# Substitutions in a minibinder against an Eikenella DUF4303 protein

The surface covered by this binder belongs to a DUF4303 domain-containing protein from Eikenella. It combines a largely helical patch of aliphatic and aromatic side chains with a nearby loop rich in acidic residues. The 65-residue minibinder meets it with two helices and the loop between them.

Target sequence, possibly one domain of the protein: MIWNKWNAEEKTKIQRQLLQFTCEKTAAFLAEHPSETFYAFTYDCNTEYGQVSLCLNSEEFFQEGLSRSRAEFPEYYSSEEDIREYRYNTGNWQYQCFDTFTFIEEDEIDHIHGQIDGGNIDEWFALIGEFRTMCRETVREFAGSDVFAQIPKTAGFLAYAVDHEESIEEALQHAVSV

Starting binder: MTFKERREISKSVQKHLEEAGIKDLEVFFDLRDSAEEDFREAGDDEELKAGVFEGIREKVEELKK

This is the structural model for those sequences.
Amino acid sequence: MIWNKWNAEEKTKIQRQLLQFTCEKTAAFLAEHPSETFYAFTYDCNTEYGQVSLCLNSEEFFQEGLSRSRAEFPEYYSSEEDIREYRYNTGNWQYQCFDTFTFIEEDEIDHIHGQIDGGNIDEWFALIGEFRTMCRETVREFAGSDVFAQIPKTAGFLAYAVDHEESIEEALQHAVSV
Amino acid sequence: MTFKERREISKSVQKHLEEAGIKDLEVFFDLRDSAEEDFREAGDDEELKAGVFEGIREKVEELKK
Repeated sequence: MIWNKWNAEEKTKIQRQLLQFTCEKTAAFLAEHPSETFYAFTYDCNTEYGQVSLCLNSEEFFQEGLSRSRAEFPEYYSSEEDIREYRYNTGNWQYQCFDTFTFIEEDEIDHIHGQIDGGNIDEWFALIGEFRTMCRETVREFAGSDVFAQIPKTAGFLAYAVDHEESIEEALQHAVSV
Repeated sequence: MTFKERREISKSVQKHLEEAGIKDLEVFFDLRDSAEEDFREAGDDEELKAGVFEGIREKVEELKK
């Protein structure tokens, strides 16, 4: 039974835990990084493993990384679209994972994956969609918190959630603008 | 491998399986995982990367038999 653990009550509980974790861990992160300023926060969502990574990036790190990448691969970083994809792809960030929220235990992941035999594609992607929605709702709630207000931000700061099943463009359509 | 590349592989597998009427989740994961491994092995070789996507189509066609 792949989805026994994903009833509405369990999803609400996990959402509350993710928000609390996000506030706690971001506050701790900012205390250790007092002179840094950021342009984006994201949840990097790994639904298959029940994990959400907390991510931040600074304008300085982005500019340094973009400059280096354009020197090595000039064809890939010449358009505004390419630059925007680079900017908001957490794989290019300094803090690609300053903390990770885990809500599925390792043995539960193995059990869920062991039930894949006989599982249905439509049901799996419905689960992915529910998890994505939860992460989007949680980042929106985080954006209203006191901890979020304490993040030193550049103009146009974005907070969002993204998973492997959506493009950066799709994820940014749901971003919170400050 | 980037999120964009992982998404493209997943969407390609989903598309071909949907067109074939195949709903088995195990088949989806087998094809996706195989394609991701092939894509990682291709490195920066754009021709080999494009071949990964053609390989997905071919494997699904074989499954329809």

All structures and changes in binding described here come from computation, not from measurement. Each round modifies the best design so far, called the parent, and is compared with it. Substitutions are always in the binder.

## Round 1: p.Arg7His and p.Leu25Ile

Together, p.Arg7His and p.Leu25Ile are expected to reduce affinity. In the first helix, Arg7 lies along the target loop from His164 to Ser167, whereas histidine reaches only Glu166 and Ser167. In the second helix, Leu25 nestles among target Ile116, Gly119, Asn120, Ile121 and Trp124 and forms a backbone hydrogen bond with Gly119. Isoleucine retains only Asn120 and Trp124. Binder Lys11 and Gln14 also lose hydrogen bonds to target Glu165, though Arg32 gains a salt bridge there. Either substitution could be responsible, and neither is kept.

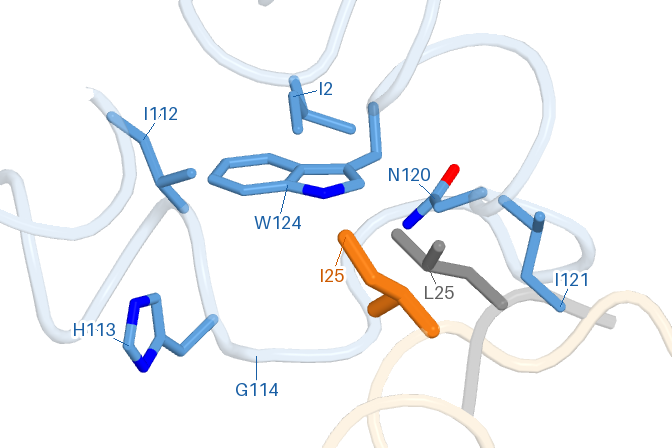
The p.Leu25Ile site near target Asn120, Ile121 and Trp124, with the old side chain in gray, the new one in orange and target residues in blue. These views use one predicted model apiece and draw its polar contacts as dashes; the text goes by what most predictions agree on, which may be fewer bonds.

## Round 2: p.Asp24Asn

With p.Asp24Asn, the design is less likely to bind, by the model. Asp24, in the connecting loop, only grazes target Gly119 and Ile121, and the neutral asparagine grazes Ile121 alone. Such faint contacts do not explain the result. Aspartate stays.

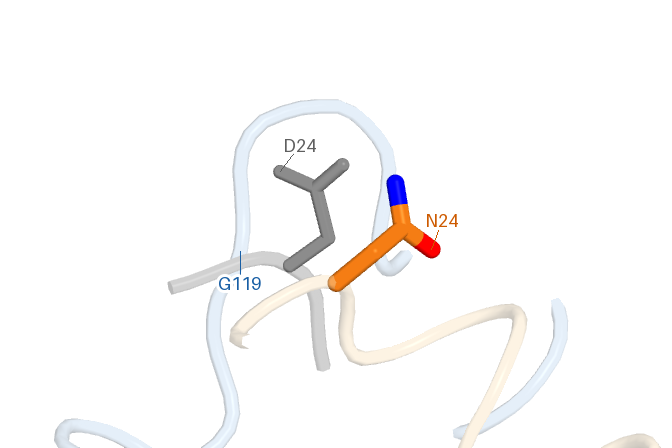
The p.Asp24Asn site beside target Gly119.

## Round 3: p.Ser10His

The substitution p.Ser10His is expected to hurt badly. Ser10, in the first helix, hydrogen-bonds to target Glu165, and the variant has no reliable bound arrangement. An imidazole ring may be too large for a place where a small hydroxyl meets the carboxylate. The parent stands.

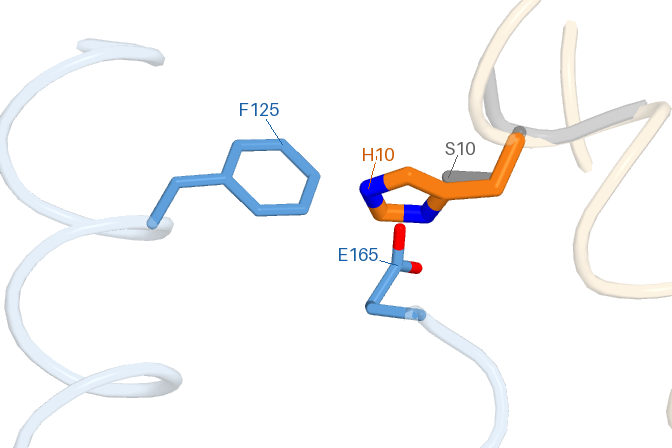
The p.Ser10His variant laid onto the parent's pose, with target Phe125 and Glu165.

## Round 4: p.Arg6Ile and p.Phe29Arg

Combining p.Arg6Ile with p.Phe29Arg gives a design far inferior by the score. In the parent, Arg6 of the first helix rests against target His164, and Phe29 of the second covers target Ile116 and Trp124. The variant cannot be placed with confidence. Bringing a charge onto those nonpolar side chains is plausibly costly, but the loss of Arg6 may also matter. Both are dropped.

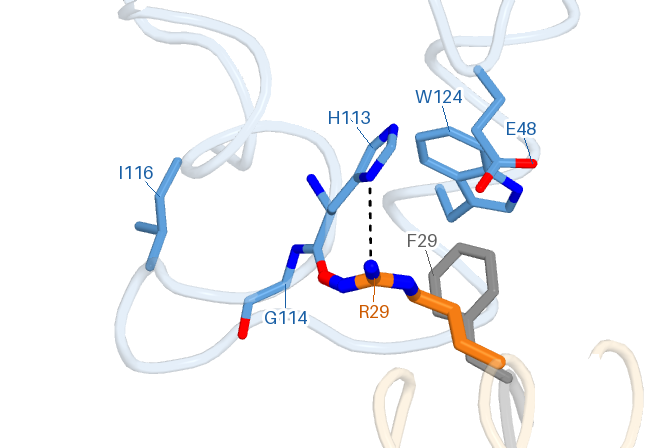
The p.Phe29Arg site with target Glu48, Ile116 and Trp124.

## Round 5: p.Gln14Leu

Introducing p.Gln14Leu is expected to reduce affinity. Gln14, in the first helix, both touches target Phe125 and hydrogen-bonds to Glu165. Leucine preserves the nonpolar contact but has no amide to offer, and binder Arg7 and Lys11 lose hold of Glu165 too. This position seems to suit a side chain that can serve both neighbours, and glutamine remains.

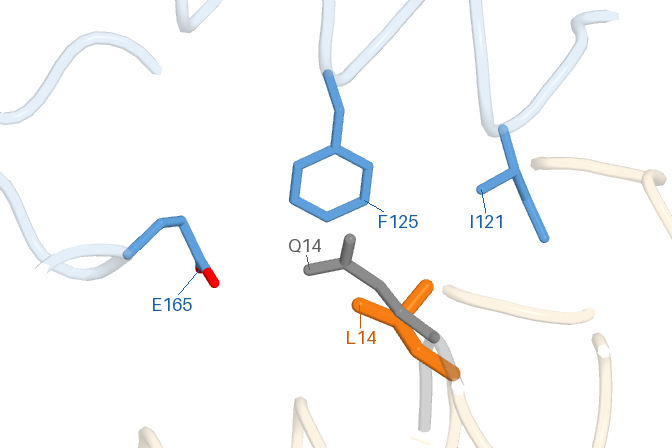
The p.Gln14Leu site with target Ile121, Phe125 and Glu165.

## Round 6: p.Phe3Pro

With p.Phe3Pro, the design is more likely to bind, by the model. Phe3 sits against target Asp44 and His164, while proline merely brushes Asn89, so added contact cannot explain the gain. Proline is often comfortable in the first turn of a helix, and it may also relieve an awkward fit of the phenyl ring. This variant becomes the parent.

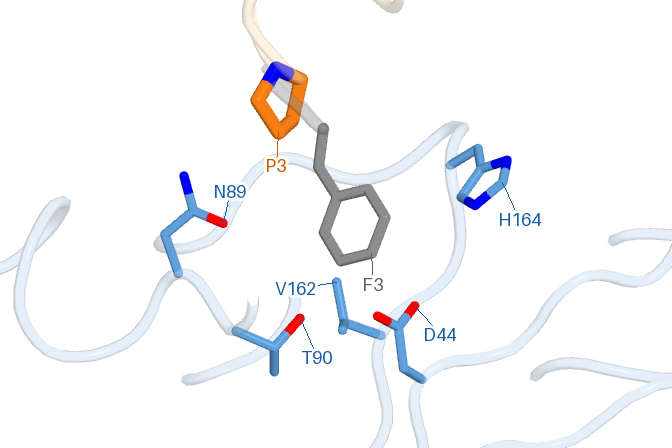
The p.Phe3Pro site with target Asp44, Asn89 and His164.

## Round 7: p.Lys23Trp and p.Glu26Leu

The pair p.Lys23Trp and p.Glu26Leu is expected to reduce affinity sharply. Lys23, in the connecting loop, forms a salt bridge with target Asp122 and a backbone hydrogen bond with Ile121. Glu26, in the second helix, lies near the like charge of target Asp117. Leucine would remove that repulsion, but tryptophan cannot supply the salt bridge. No dependable complex emerges to apportion the damage, and both are discarded.

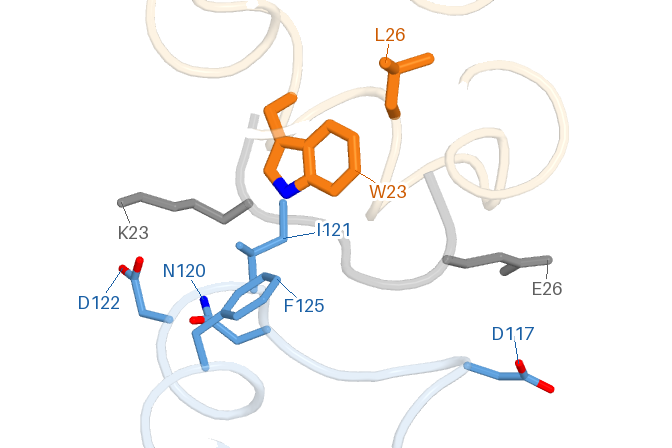
The p.Lys23Trp and p.Glu26Leu variant laid onto the parent's pose, with target Asp117, Ile121 and Asp122.

## Round 8: p.Pro3Tyr

The p.Pro3Tyr variant is inferior by the score. Tyrosine reaches much more of the target than proline, hydrogen-bonding to Asp44 and Thr90 and lying against Asn89, Val162 and Ile168. Binder Arg6 gains contact with target His164 and Arg7 a salt bridge with Glu170, but Gln14 loses its bond to Glu165. A richer set of contacts evidently need not mean a better predicted fit. Proline is retained.

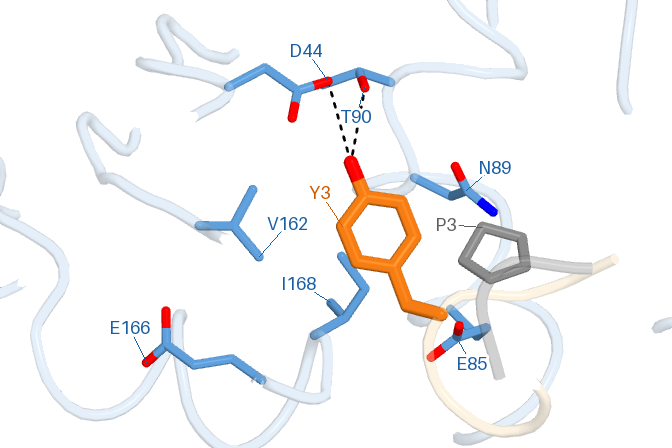
The p.Pro3Tyr site with target Asp44, Asn89, Thr90, Val162 and Ile168.

## Round 9: p.Leu25Val and p.Phe29Leu

A design carrying p.Leu25Val and p.Phe29Leu is much less likely to bind, by the model. Valine keeps target Asn120 and Trp124 but gives up Ile116, Gly119 and Ile121, along with the backbone hydrogen bond. Leucine at 29 keeps Trp124 but no longer reaches Glu48 or Ile116. Shrinking both side chains probably leaves the hydrophobic patch underfilled, and a new salt bridge from binder Arg32 to target Glu165 does not compensate. The parent is unchanged.

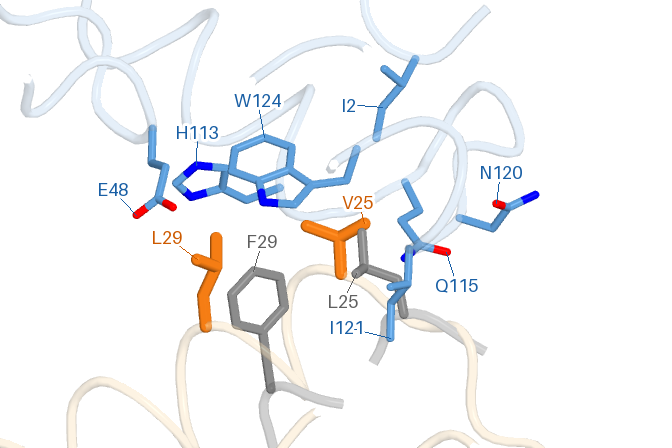
The p.Leu25Val and p.Phe29Leu sites with target Glu48, Asn120, Ile121 and Trp124.

## Round 10: p.Gln14Arg

Here p.Gln14Arg is expected to hurt. Arginine still touches target Phe125, but despite its complementary charge it does not replace glutamine's hydrogen bond to Glu165. As with leucine, the polar contact is lost, suggesting that length and geometry count for more here than charge. Glutamine stays.

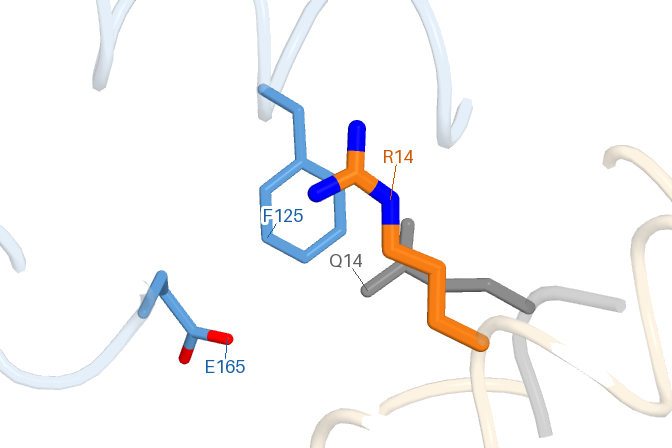
The p.Gln14Arg site with target Phe125 and Glu165.

## Round 11: p.Arg32Glu

The charge reversal p.Arg32Glu is expected to reduce affinity. Arg32, in the second helix, forms a salt bridge with target Glu48. Glutamate forfeits it and sits near target Glu165, which also loses its hydrogen bond from binder Gln14. Repulsion on this acidic surface is a likely cause, and arginine is kept.

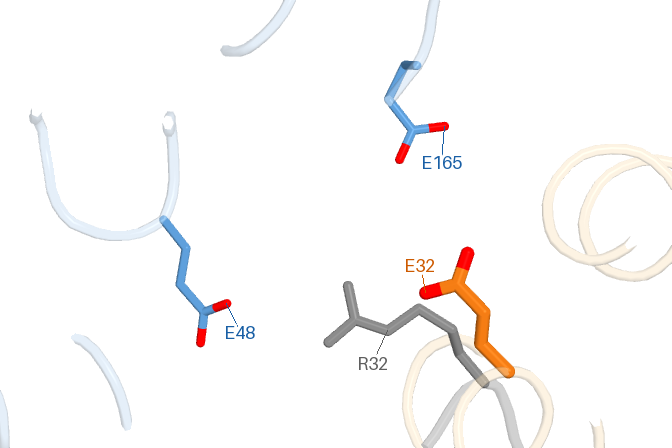
The p.Arg32Glu site with target Glu48 and Glu165.

## Round 12: p.Leu25Glu and p.Arg32Lys

With p.Leu25Glu and p.Arg32Lys, the design is far inferior by the score. Its position on the target is uncertain. Lysine could in principle still pair with target Glu48, whereas glutamate puts a carboxylate where leucine meets target Ile116, Ile121 and Trp124. Position 25 is thus the likelier culprit, though it is not isolated. Neither substitution survives.

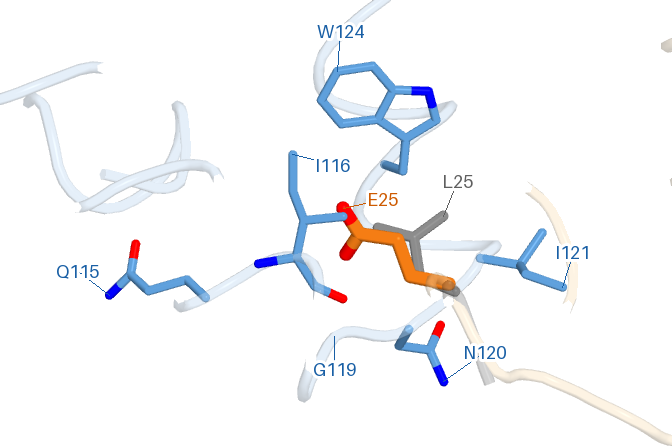
The variant containing p.Leu25Glu laid onto the parent's pose, with target Ile116, Ile121 and Trp124.

## Round 13: p.Leu17Ile and p.Leu25Val

Together, p.Leu17Ile and p.Leu25Val are expected to hurt severely. Leu17, in the first helix, and Leu25 both lean on target Ile121, and the variant yields no trustworthy complex. The replacements remain hydrophobic but branch at the beta carbon, shifting bulk toward the backbone, which may spoil the fit around Ile121. Both leucines remain.

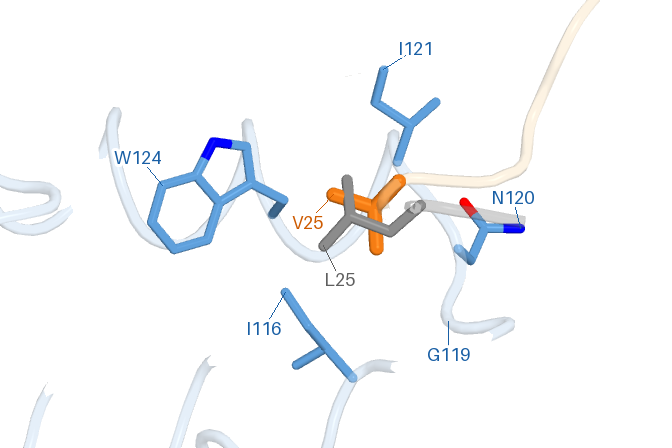
The p.Leu25Val site with target Ile116, Gly119, Ile121 and Trp124.

## Round 14: p.Leu25Ile and p.Glu26Leu

Pairing p.Leu25Ile with p.Glu26Leu makes the design far less likely to bind, by the model. Again no bound arrangement is convincing. Isoleucine accompanied a loss of contacts in round 1, and removing the charge near target Asp117 brings no rescue. Since p.Glu26Leu appears in both this setback and round 7, it may itself be harmful. The pair is set aside.

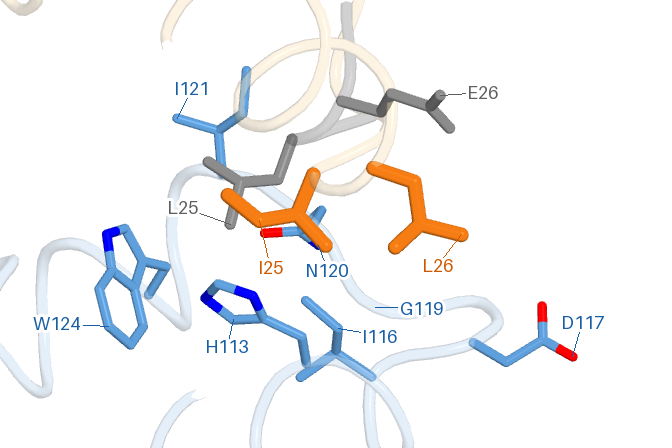
The p.Leu25Ile and p.Glu26Leu sites with target Ile116, Asp117, Gly119 and Trp124.

## Round 15: p.Pro3Tyr and p.Arg7Leu

The combination of p.Pro3Tyr and p.Arg7Leu is expected to enhance affinity. Where proline only skimmed target Asn89, tyrosine now hydrogen-bonds to the backbone of Asp163 and Glu166 and rests on Ser167 and Ile168. Leu7 covers target Glu165 to Ser167 as arginine did, without its hydrogen bond to the Glu166 backbone. Binder Arg6 gains a bond to the backbone of target His164, while Gln14 loses its bond to Glu165, which is therefore not indispensable.

Tyrosine alone was unfavorable in round 8, so Leu7 changes the result in this setting, perhaps by letting the ring settle against the loop. Leucine alone is untested. Both pass into the new parent.

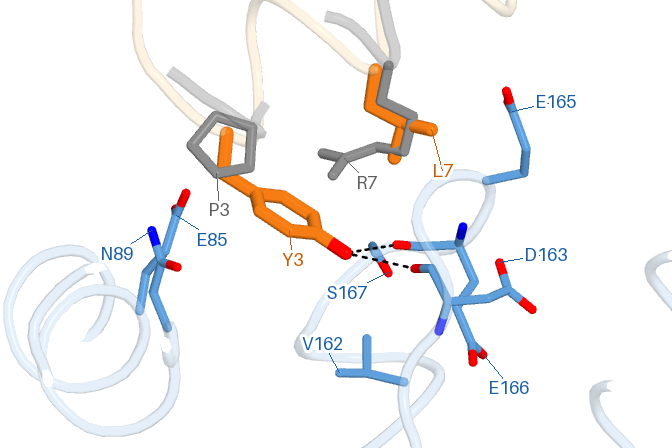
The p.Pro3Tyr and p.Arg7Leu sites with target Asp163, Glu165, Glu166 and Ser167.

## Round 16: p.Glu18Ala and p.Phe28Trp

Adding p.Glu18Ala and p.Phe28Trp gives a design superior by the score. Position 18, in the first helix, has no lasting target contact as either residue. In the second helix, Trp28 meets target Ile121 and Phe125 just as phenylalanine did. The larger indole may cover them more fully, while alanine may steady the helix and removes a negative charge. Their contributions cannot be separated, and both are carried forward.

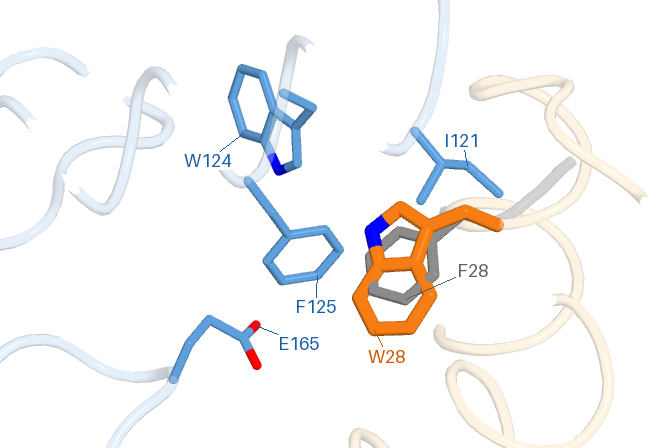
The p.Phe28Trp site with target Ile121, Trp124 and Phe125.

## Round 17: p.Leu25Phe

On its own, p.Leu25Phe is expected to reduce affinity greatly. In the parent, Leu25 is surrounded by target Ile2, Ile116, Gly119, Asn120, Ile121 and Trp124. With phenylalanine, the binder finds no credible placement. Together with the isoleucine, valine and glutamate variants, this suggests a site that selects for leucine's shape as well as its hydrophobicity. Leucine is retained.

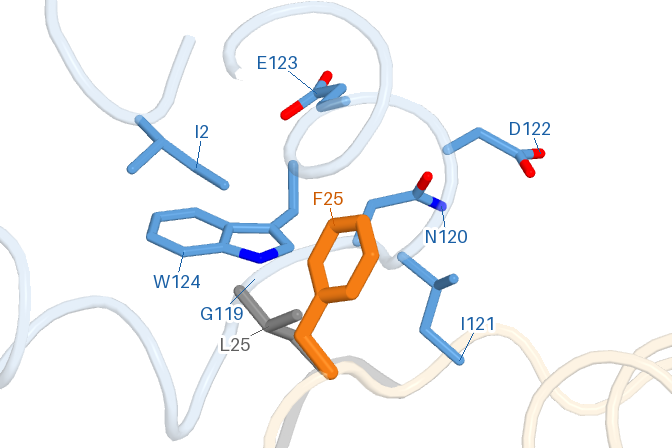
The p.Leu25Phe variant laid onto the parent's pose, with target Ile2, Gly119, Ile121 and Trp124.

## The resulting design

The best design is that of round 16, differing from the start by p.Phe3Tyr, p.Arg7Leu, p.Glu18Ala and p.Phe28Trp. It is far superior to the start by the score, and its interface is predicted with confidence.

Final binder: MTYKERLEISKSVQKHLAEAGIKDLEVWFDLRDSAEEDFREAGDDEELKAGVFEGIREKVEELKK

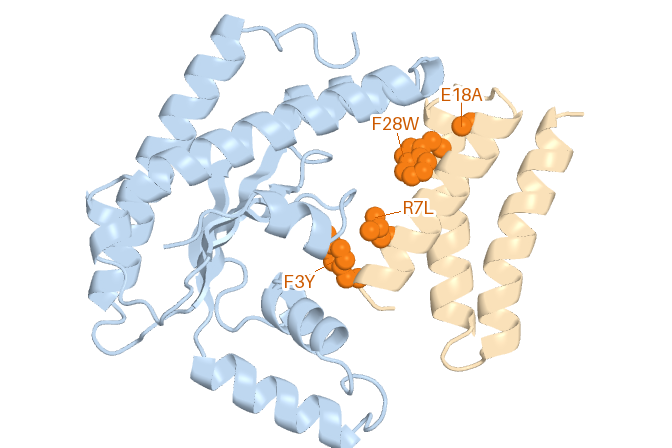
The whole final complex, with the target in pale blue, the binder in pale orange and side chains that differ from the start as orange spheres.

## What this target wants

The predictions favor close hydrophobic cover of target Ile116, Ile121, Trp124 and Phe125. Binder Leu25 is central, supported by Leu17, Phe29 and an aromatic residue at 28, where the best design has tryptophan. Around this patch, they favor positive charges from binder Lys23 to target Asp122 and from Arg32 to Glu48. Along the target's acidic loop, they favor a small hydrogen-bonding Ser10, glutamine at 14, and Tyr3 paired with Leu7, with Arg6 bonding to the target backbone.

The clearest things to avoid, by the model, are an aromatic ring at 25, histidine at 10 and a negative charge at 32. Beta-branched or charged residues at 25, and leucine or arginine at 29, also fare poorly, though only in paired substitutions.